A binder for this site on the DUF1481 domain-containing protein of Enterobacterales faces a mixed surface: a helix exposes leucine and phenylalanine among acidic side chains, with a loop arginine nearby. It must cover the greasy patch while accommodating the charges. All structures and binding outcomes here are computed, not measured.

Target: MRSFSYRPLFLLPLFCSLCSCALFQKKPETHATGYLADRGVVRIWQHTSSSNYTTLQTLFTPFDGSDESEAIYHWDQDSLVSISKQSLQGPENSFSARFSRQDGTTTFMQQKYATSRQPLTVNELELAKFEAQRVLEVSRDLINGRVELHQGRRLSAQQVEMCDGTLVQFHFTNRENQRLSGLSQQSPDYVAWIEAPEGEQELLMTTRNLCQQQPNYSKK

Starting binder: MDEKEQRLINLAVAMIENGYDLRVVYRAIRKEYKKLMKKDPKKYTKKSYEKFEKELKKLLKKYE

The predicted pose of the binder on its target:
């Protein structure tokens, strides 16, 4: 009597191969976070691709009322690839820099101010690189701590319409409520706050449409 | 002071010129120096940090 079992071993290697591929594949992730820095509000959108390529888009809103700025950082794991910064209001003031993945040396830099172009100073470049590293570290720490940025239009003292249209409750402080009730026609229409397991914290209240500032992650 | 240490002094100056609080500058530069000590502990020692810290404090005192 012969064995009927054709348990082909080639099905096992094929199945193991598929399992191996699935086990090592990373999903792309997008996170919004933020914090109060010493000089202003930082809002951060971190996108990490399946290949562990990280794009950080940051918006800095100074406490002193000067112009906001945007900074976009590209990281290949822990290697800084590029920095792009620009002022969001007023005359054009922007710069960009790119770096070698081999040794971190600068391979391109350009600064624009109004109608002129000039290279960055050594000090300005070092500060930009320090800020790039700091934003990456802070963003990762905040995301690990489940600190999530929310933005929306205030409908009342307790209700916000989030940028996706979701209605949520947010409890403004007494000082914030007094400003809202006294300035209903001229009051800040938009709010950004962070939500974490330990509670909520307001970051920013403004008349600018914060929902228009959010990045588009559908692009390549 | 070597090239990497000079870059940290340059960073401190850039931070001060961009309105950072001096206590924030001190803590940030200290943290960056400790990274050097981890990467190359034979070159960047506790003694080298003490010499560097004296120079950093002299710099910060000029801006008080």
């Amino acid at each position: 009597m012969r064995s009927f079992s054709y348990r082909p071993l080639f099905l096992l290697p094929l199945f193991c191969s598929l399992c191996s591929c699935a086990l090592f594949q990373k999903k792309p992730e997008t996170h919004a976070t933020g914090y109060l820095a010493d000089r202003g509000v930082v809002r951060i959108w971190q996108h990490t691709s399946s290949s562990n390529y990280t794009t950080l888009q940051t918006l800095f809103t100074p406490f002193d009322g000067s112009d906001e700025s945007e900074a976009i950082y590209h990281w290949d794991q822990d290697s800084l690839v590029s920095i792009s910064k620009q002022s969001l209001q007023g005359p054009e003031n922007s710069f960009s820099a790119r770096f070698s993945r081999q040794d971190g040396t600068t391979t391109f830099m350009q600064q624009k101010y109004a109608t002129s172009r000039q290279p960055l100073t050594v000090n300005e470049l070092e500060l930009a690189k320090f800020e790039a590293q700091r934003v990456l570290e802070v963003s990762r720490d905040l995301i690990n701590g489940r600190v999530e940025l929310h933005q929306g239009r205030r409908l009342s003292a307790q209700q916000v319409e989030m940028c996706d249209g979701t209605l949520v409750q947010f409890h403004f402080t007494n000082r914030e409520n007094q400003r809202l009730s006294g300035l209903s026609q001229q009051s800040p229409d938009y709010v950004a706050w962070i939500e974490a397991p330990e509670g909520e914290q307001e970051l920013l209240m403004t008349t600018r449409n914060l929902c228009q500032q959010q990045p588009n992650y559908s692009k390549k | 002071m070597d090239e990497k240490e000079q870059r940290l002094i340059n960073l401190a100056v850039a931070m001060i010129e961009n309105g950072y609080d001096l206590r924030v500058v001190y803590r940030a530069i200290r943290k960056e120096y400790k990274k050097l000590m981890k990467k190359d502990p034979k070159k960047y020692t506790k003694k080298s940090y003490e010499k560097f810290e004296k120079e950093l404090k002299k710099l910060l005192k000029k801006y008080e």

The starting binder is the first incumbent, the best design so far. Each design mutates the incumbent, and its mutations carry forward only if it takes over.

What does L11S+D21P do to predicted binding? Decline, and steeply. The binder's Leu11, on helix 1, packs against target Leu127 and Phe130, while its loop Asp21 grazes target Asp38. No reliable pose remains. Serine probably sacrifices hydrophobic cover, though proline may also distort the loop.

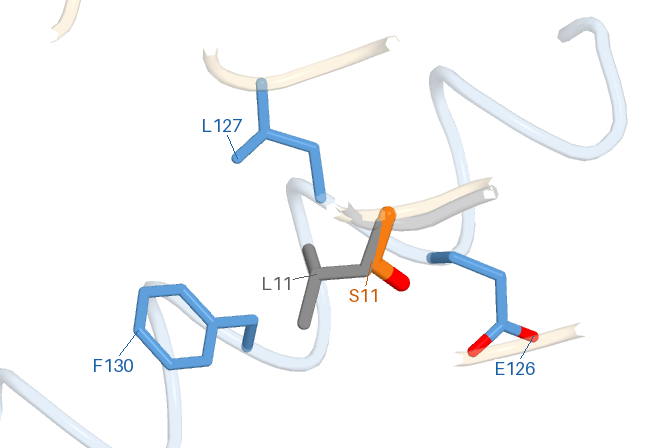
L11S overlaid on the incumbent's pose, with the old side chain gray, the new one orange, and target Glu126, Leu127 and Phe130 blue. These views use one predicted model apiece and draw its polar contacts as dashes; a bond that most other predictions lack is treated as absent in the text.

Weaker or stronger: the binder with R7E+K35F? Much weaker, by prediction, with no dependable placement. Binder Arg7, on helix 1, brushes target Glu126, and Lys35, on helix 2, forms a salt bridge with target Glu137. Removing both positive charges plausibly suits this acidic helix poorly.

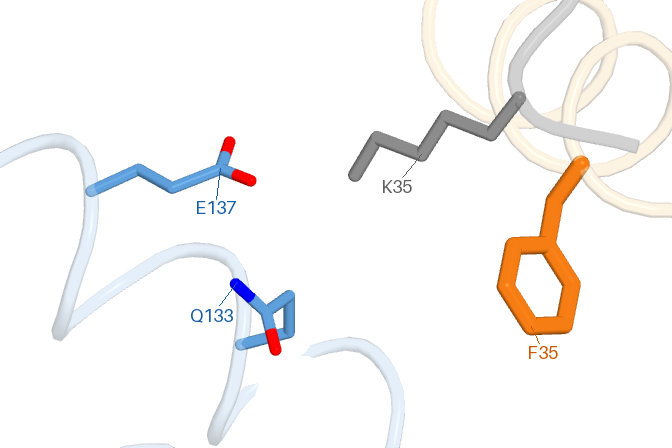
K35F with target Gln133 and Glu137.

Will N18E+Y20E bind worse or better? Far worse, as modelled. Binder Asn18, ending helix 1, touches target Leu127 and makes a backbone hydrogen bond with Arg39; the binder's loop Tyr20 hydrogen-bonds to target Arg39 and Glu131. The new pose is uncertain, but repulsion from nearby acids may outweigh any attraction to the arginine.

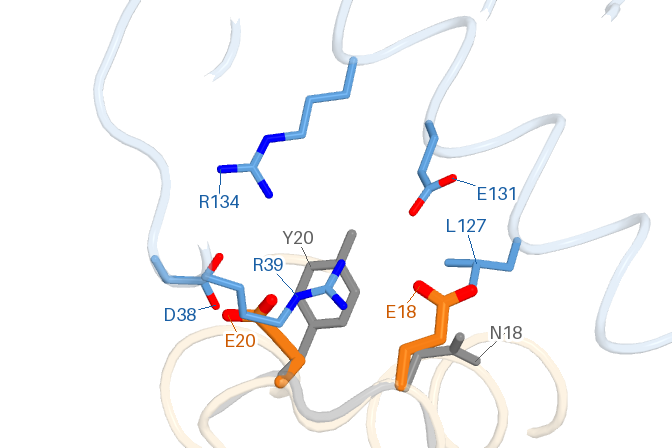
N18E+Y20E overlaid on the incumbent's pose, with target Asp38, Arg39, Leu127 and Glu131.

Is R7E+V24S good or bad news for binding? Bad: predicted binding suffers. Binder Arg7 and helix 2's Val24 only skim target Glu126 and Asp38, respectively. With no trustworthy pose, contacts explain little, although glutamate near Glu126 suggests repulsion.

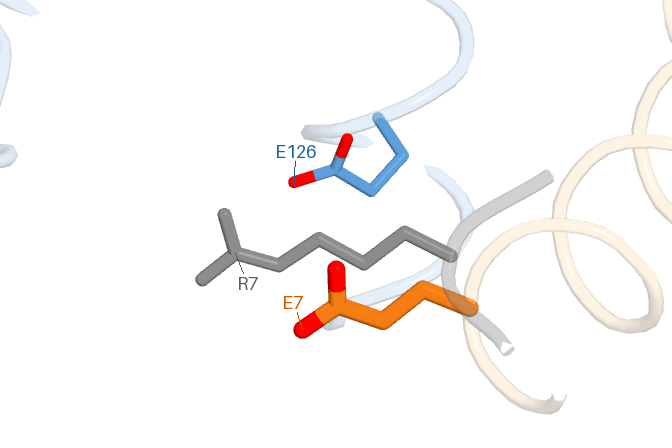
R7E with target Glu126.

Does M15Q+K35P enhance binding? No, it greatly reduces computed binding and leaves the pose unresolved. Binder Met15, on helix 1, rests on target Phe130, which polar glutamine may cover less well. Proline cannot keep Lys35's salt bridge to target Glu137 and could disrupt helix 2.

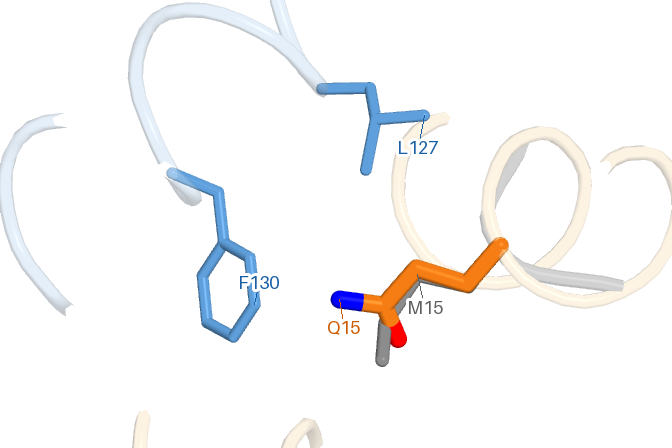
M15Q overlaid on the incumbent's pose, with target Leu127 and Phe130.

What is the expected outcome of L11T+M15D? Probably much diminished binding. Binder Leu11 and Met15 both lie against target Phe130, and the variant finds no convincing position. A small polar residue and a carboxylate are likely poor partners for that ring.

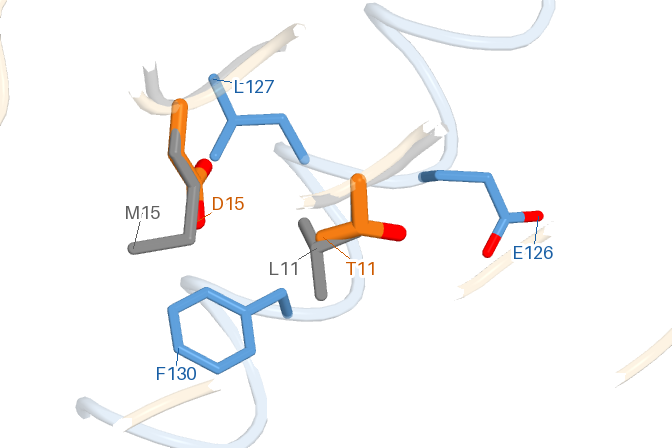
L11T+M15D overlaid on the incumbent's pose, with target Glu126, Leu127 and Phe130.

Which word describes the predicted effect of L11E+Y20F? Decline, a large one. Glutamate puts charge where binder Leu11 meets the hydrophobic patch, and phenylalanine lacks the hydroxyl available to Tyr20 for bonding with target Arg39 and Glu131. Either could explain why no firm pose emerges.

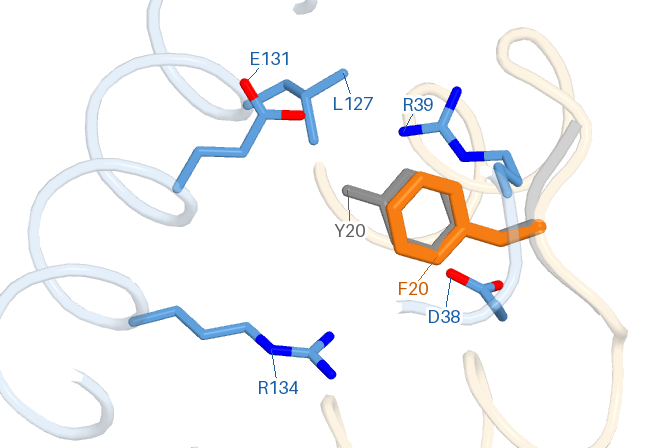
Y20F overlaid on the incumbent's pose, with target Arg39, Leu127 and Glu131.

Is the binder weaker or stronger with M15W+V24S? Far weaker, the prediction says, and its placement is unclear. Tryptophan is hydrophobic but may be too bulky where binder Met15 meets target Phe130. Replacing Val24, lightly touching target Asp38, may contribute too.

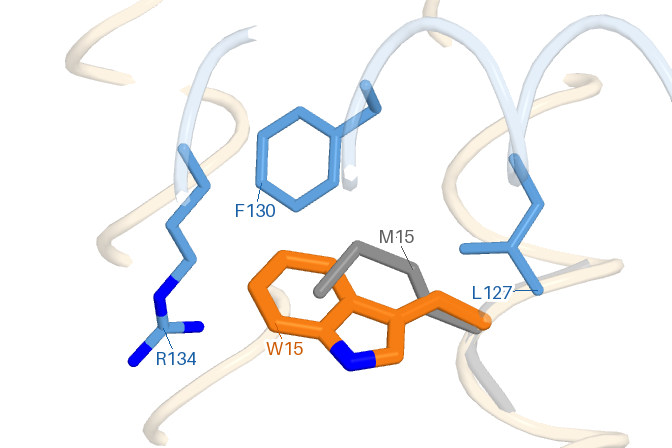
M15W overlaid on the incumbent's pose, with target Leu127, Phe130 and Arg134.

Is A14H+V24E going to bind worse or better? Much worse, as computed, with no settled pose. Binder Ala14, on helix 1, fits against target Asn123 and Leu127, where histidine may lack room. Glutamate at binder position 24 could also repel target Asp38.

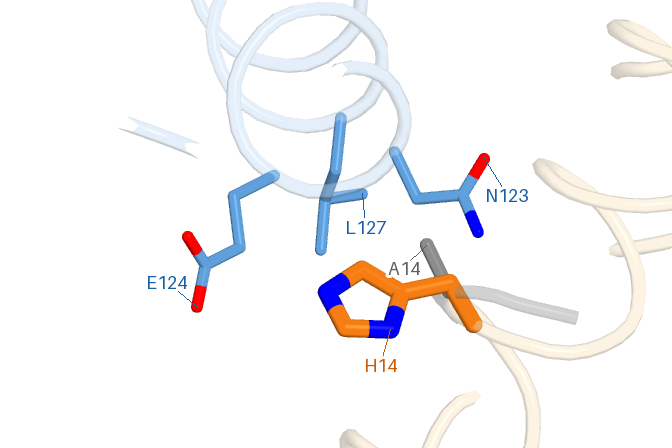
A14H with target Asn123, Glu124 and Leu127.

Does L11M+K35Y bring good news or bad? Bad: predicted binding falls sharply, and no reliable complex forms. Methionine stays hydrophobic but may fit target Leu127 and Phe130 less snugly than leucine, while tyrosine forfeits the salt bridge to target Glu137. Their effects cannot be separated.

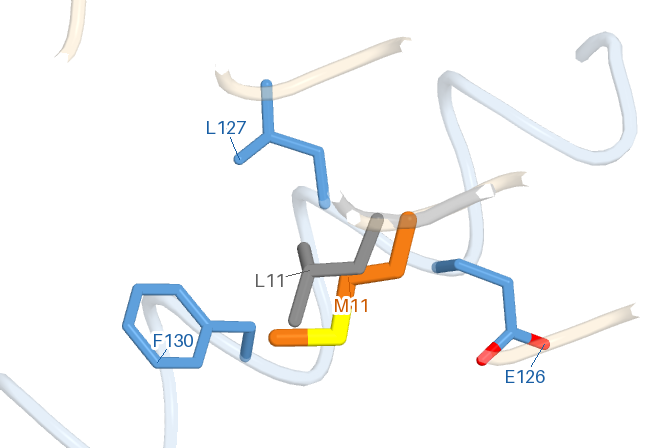
L11M with target Glu126, Leu127 and Phe130.

Is binding enhanced by L11N+G19A? No, modelled binding is greatly reduced and the pose doubtful. Asparagine offers a polar amide where leucine covers target Leu127 and Phe130. The binder's loop Gly19, just reaching target Arg39, may also need a backbone shape that alanine resists.

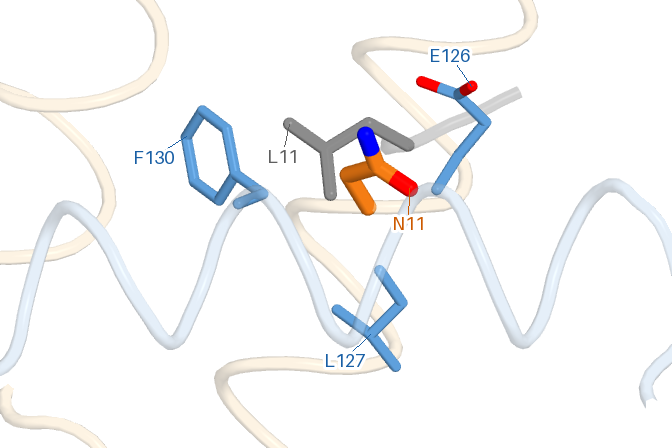
L11N with target Glu126, Leu127 and Phe130.

What should we expect from L11V+Y20W? Probably much poorer binding. Valine may fall short of target Leu127 and Phe130, and tryptophan is unlikely to reproduce tyrosine's hydrogen bonds to target Arg39 and Glu131. No credible pose is available to check either idea.

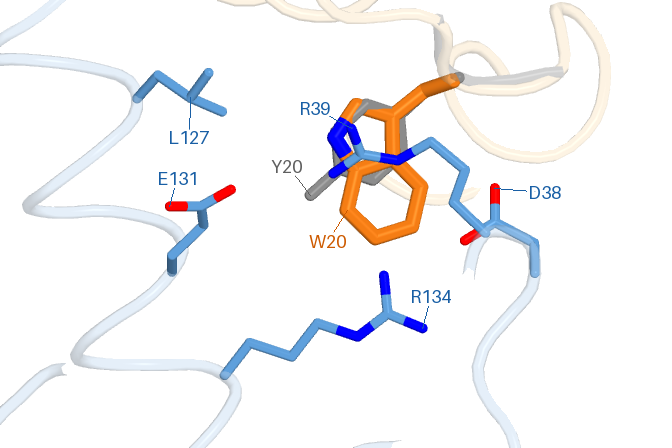
Y20W overlaid on the incumbent's pose, with target Arg39, Glu131 and Arg134.

What is the predicted consequence of A14G+Y44F? Improvement, and a large one, making this the incumbent. Where binder Ala14 presses on target Asn123 and Leu127, glycine hardly touches them, while binder Leu11 gains packing with target Glu126 and binder Val13 with target Asn123. Losing the methyl may let helix 1 settle closer. Binder loop position 44 has no lasting target contact before or after, but an indirect contribution remains possible.

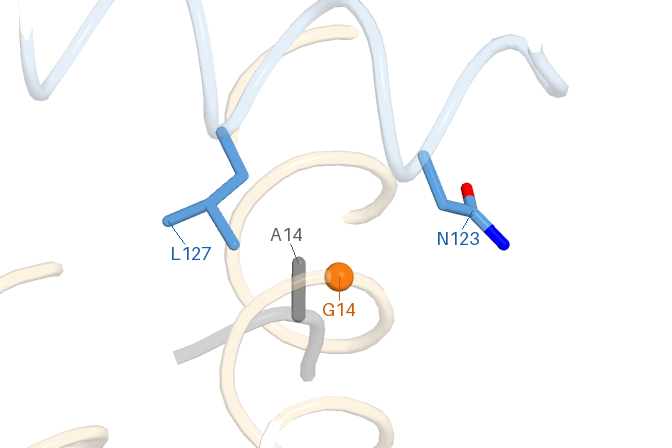
A14G with target Asn123 and Leu127.

Weaker or stronger with N10H+K31H? Stronger, by prediction, so both mutations join the incumbent. On helix 1, binder Asn10 packs against target Glu126; histidine keeps that contact, reaches target Val122 and hydrogen-bonds to Asn123. Its ring offers both packing surface and polar nitrogens, plausibly explaining the gain. On helix 2, binder Lys31 pairs with target Glu137 in the starting design, but neither it nor histidine holds a steady contact in this comparison, so that mutation's share is unknown.

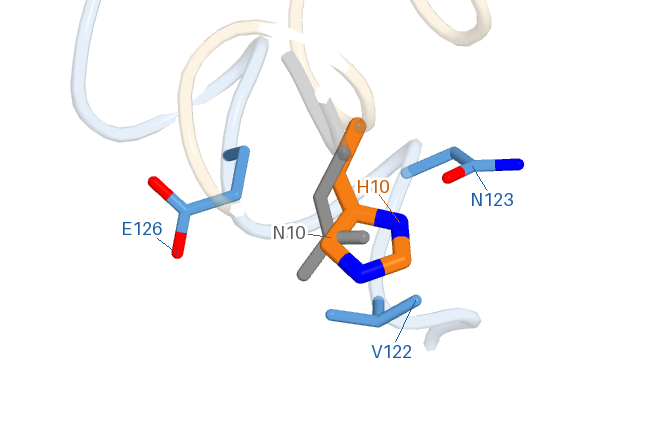
N10H with target Val122, Asn123 and Glu126.

Will G14E+D21S make binding worse or better? Far worse, as modelled. Unlike glycine, binder Glu14 presses against target Asn123, Glu124 and Leu127, bringing like charges together at Glu124. Binder Ser21 hydrogen-bonds to target Asp38, where Asp21 has no persistent contact, and binder Met15 and Val24 gain packing. However, binder His10 loses target Val122 and its bond to Asn123, and binder Arg7 loses its packing on Glu126, suggesting that helix 1 is displaced.

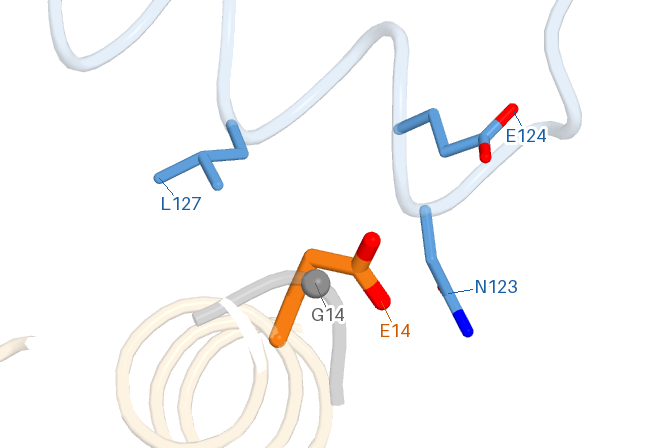
G14E with target Asn123, Glu124 and Leu127.

Is G14E+V24E good news or bad? Bad: computed binding suffers heavily. Binder Glu14 again crowds target Glu124, and His10 loses the same contacts. Binder Glu24, replacing a valine without steady contacts, forms a salt bridge with target Arg134, but it and binder Asp21 lie near acidic target Asp38. Binder Arg7 trades packing for a salt bridge with target Glu126, and binder Met15 meets Phe130, apparently without compensating.

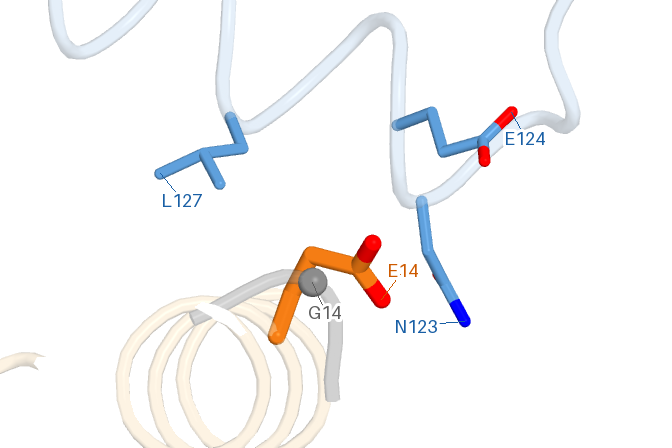
G14E beside target Asn123, Glu124 and Leu127.

Does G14E+E64Q enhance binding? No, it sharply reduces predicted binding, leaving no dependable pose. Binder Gly14 only grazes target Asn123 and Leu127, and the binder's terminal Glu64 has no regular partner. G14E is the likelier cause, since it fares badly with three different companions.

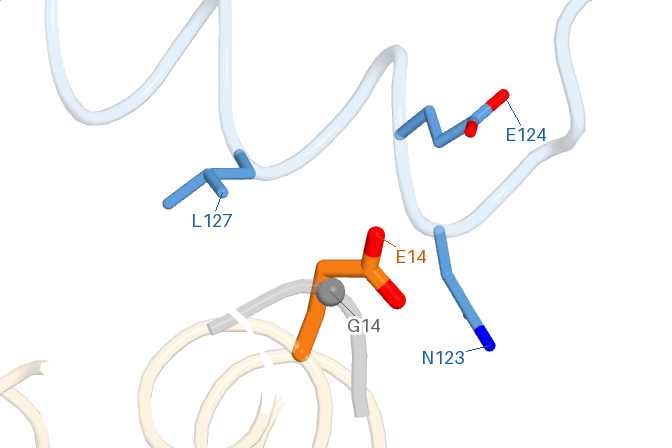
G14E shown with target Asn123, Glu124 and Leu127.

The best design overall is A14G+Y44F+N10H+K31H, with a confidently modelled interface and far better predicted binding than the start.

Final binder: MDEKEQRLIHLAVGMIENGYDLRVVYRAIRHEYKKLMKKDPKKFTKKSYEKFEKELKKLLKKYE

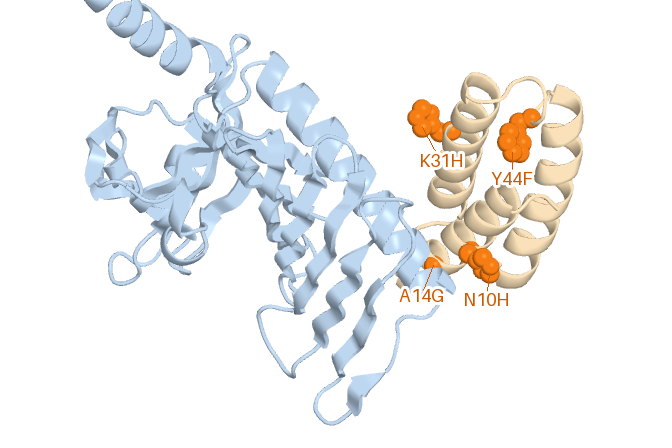
The final complex, with the target pale blue, the binder pale orange, and side chains that differ from the start as orange spheres.

For this target, the predictions favor a binder helix lying close against the hydrophobic patch. Binder Leu11 covers target Glu126, Leu127 and Phe130, flanked by binder Arg7 on Glu126 and Val13 on Asn123. Binder position 14 appears best kept tiny, and position 10 suits a side chain that both packs and hydrogen-bonds, as histidine does. Binder Asn18 and Gly19 hold target Arg39 through backbone hydrogen bonds, while helix 2 lays Glu32 on target Phe130 and pairs positive Lys35 with target Glu137.

Because every mutation comes paired, the cautions are inferences. The predictions favor keeping binder Leu11 and Lys35, and probably Met15 and Tyr20, although those two are not steady contacts in the final interface. They argue against bulk at binder position 14, polar replacements over the hydrophobic patch, and new carboxylates facing the target's own.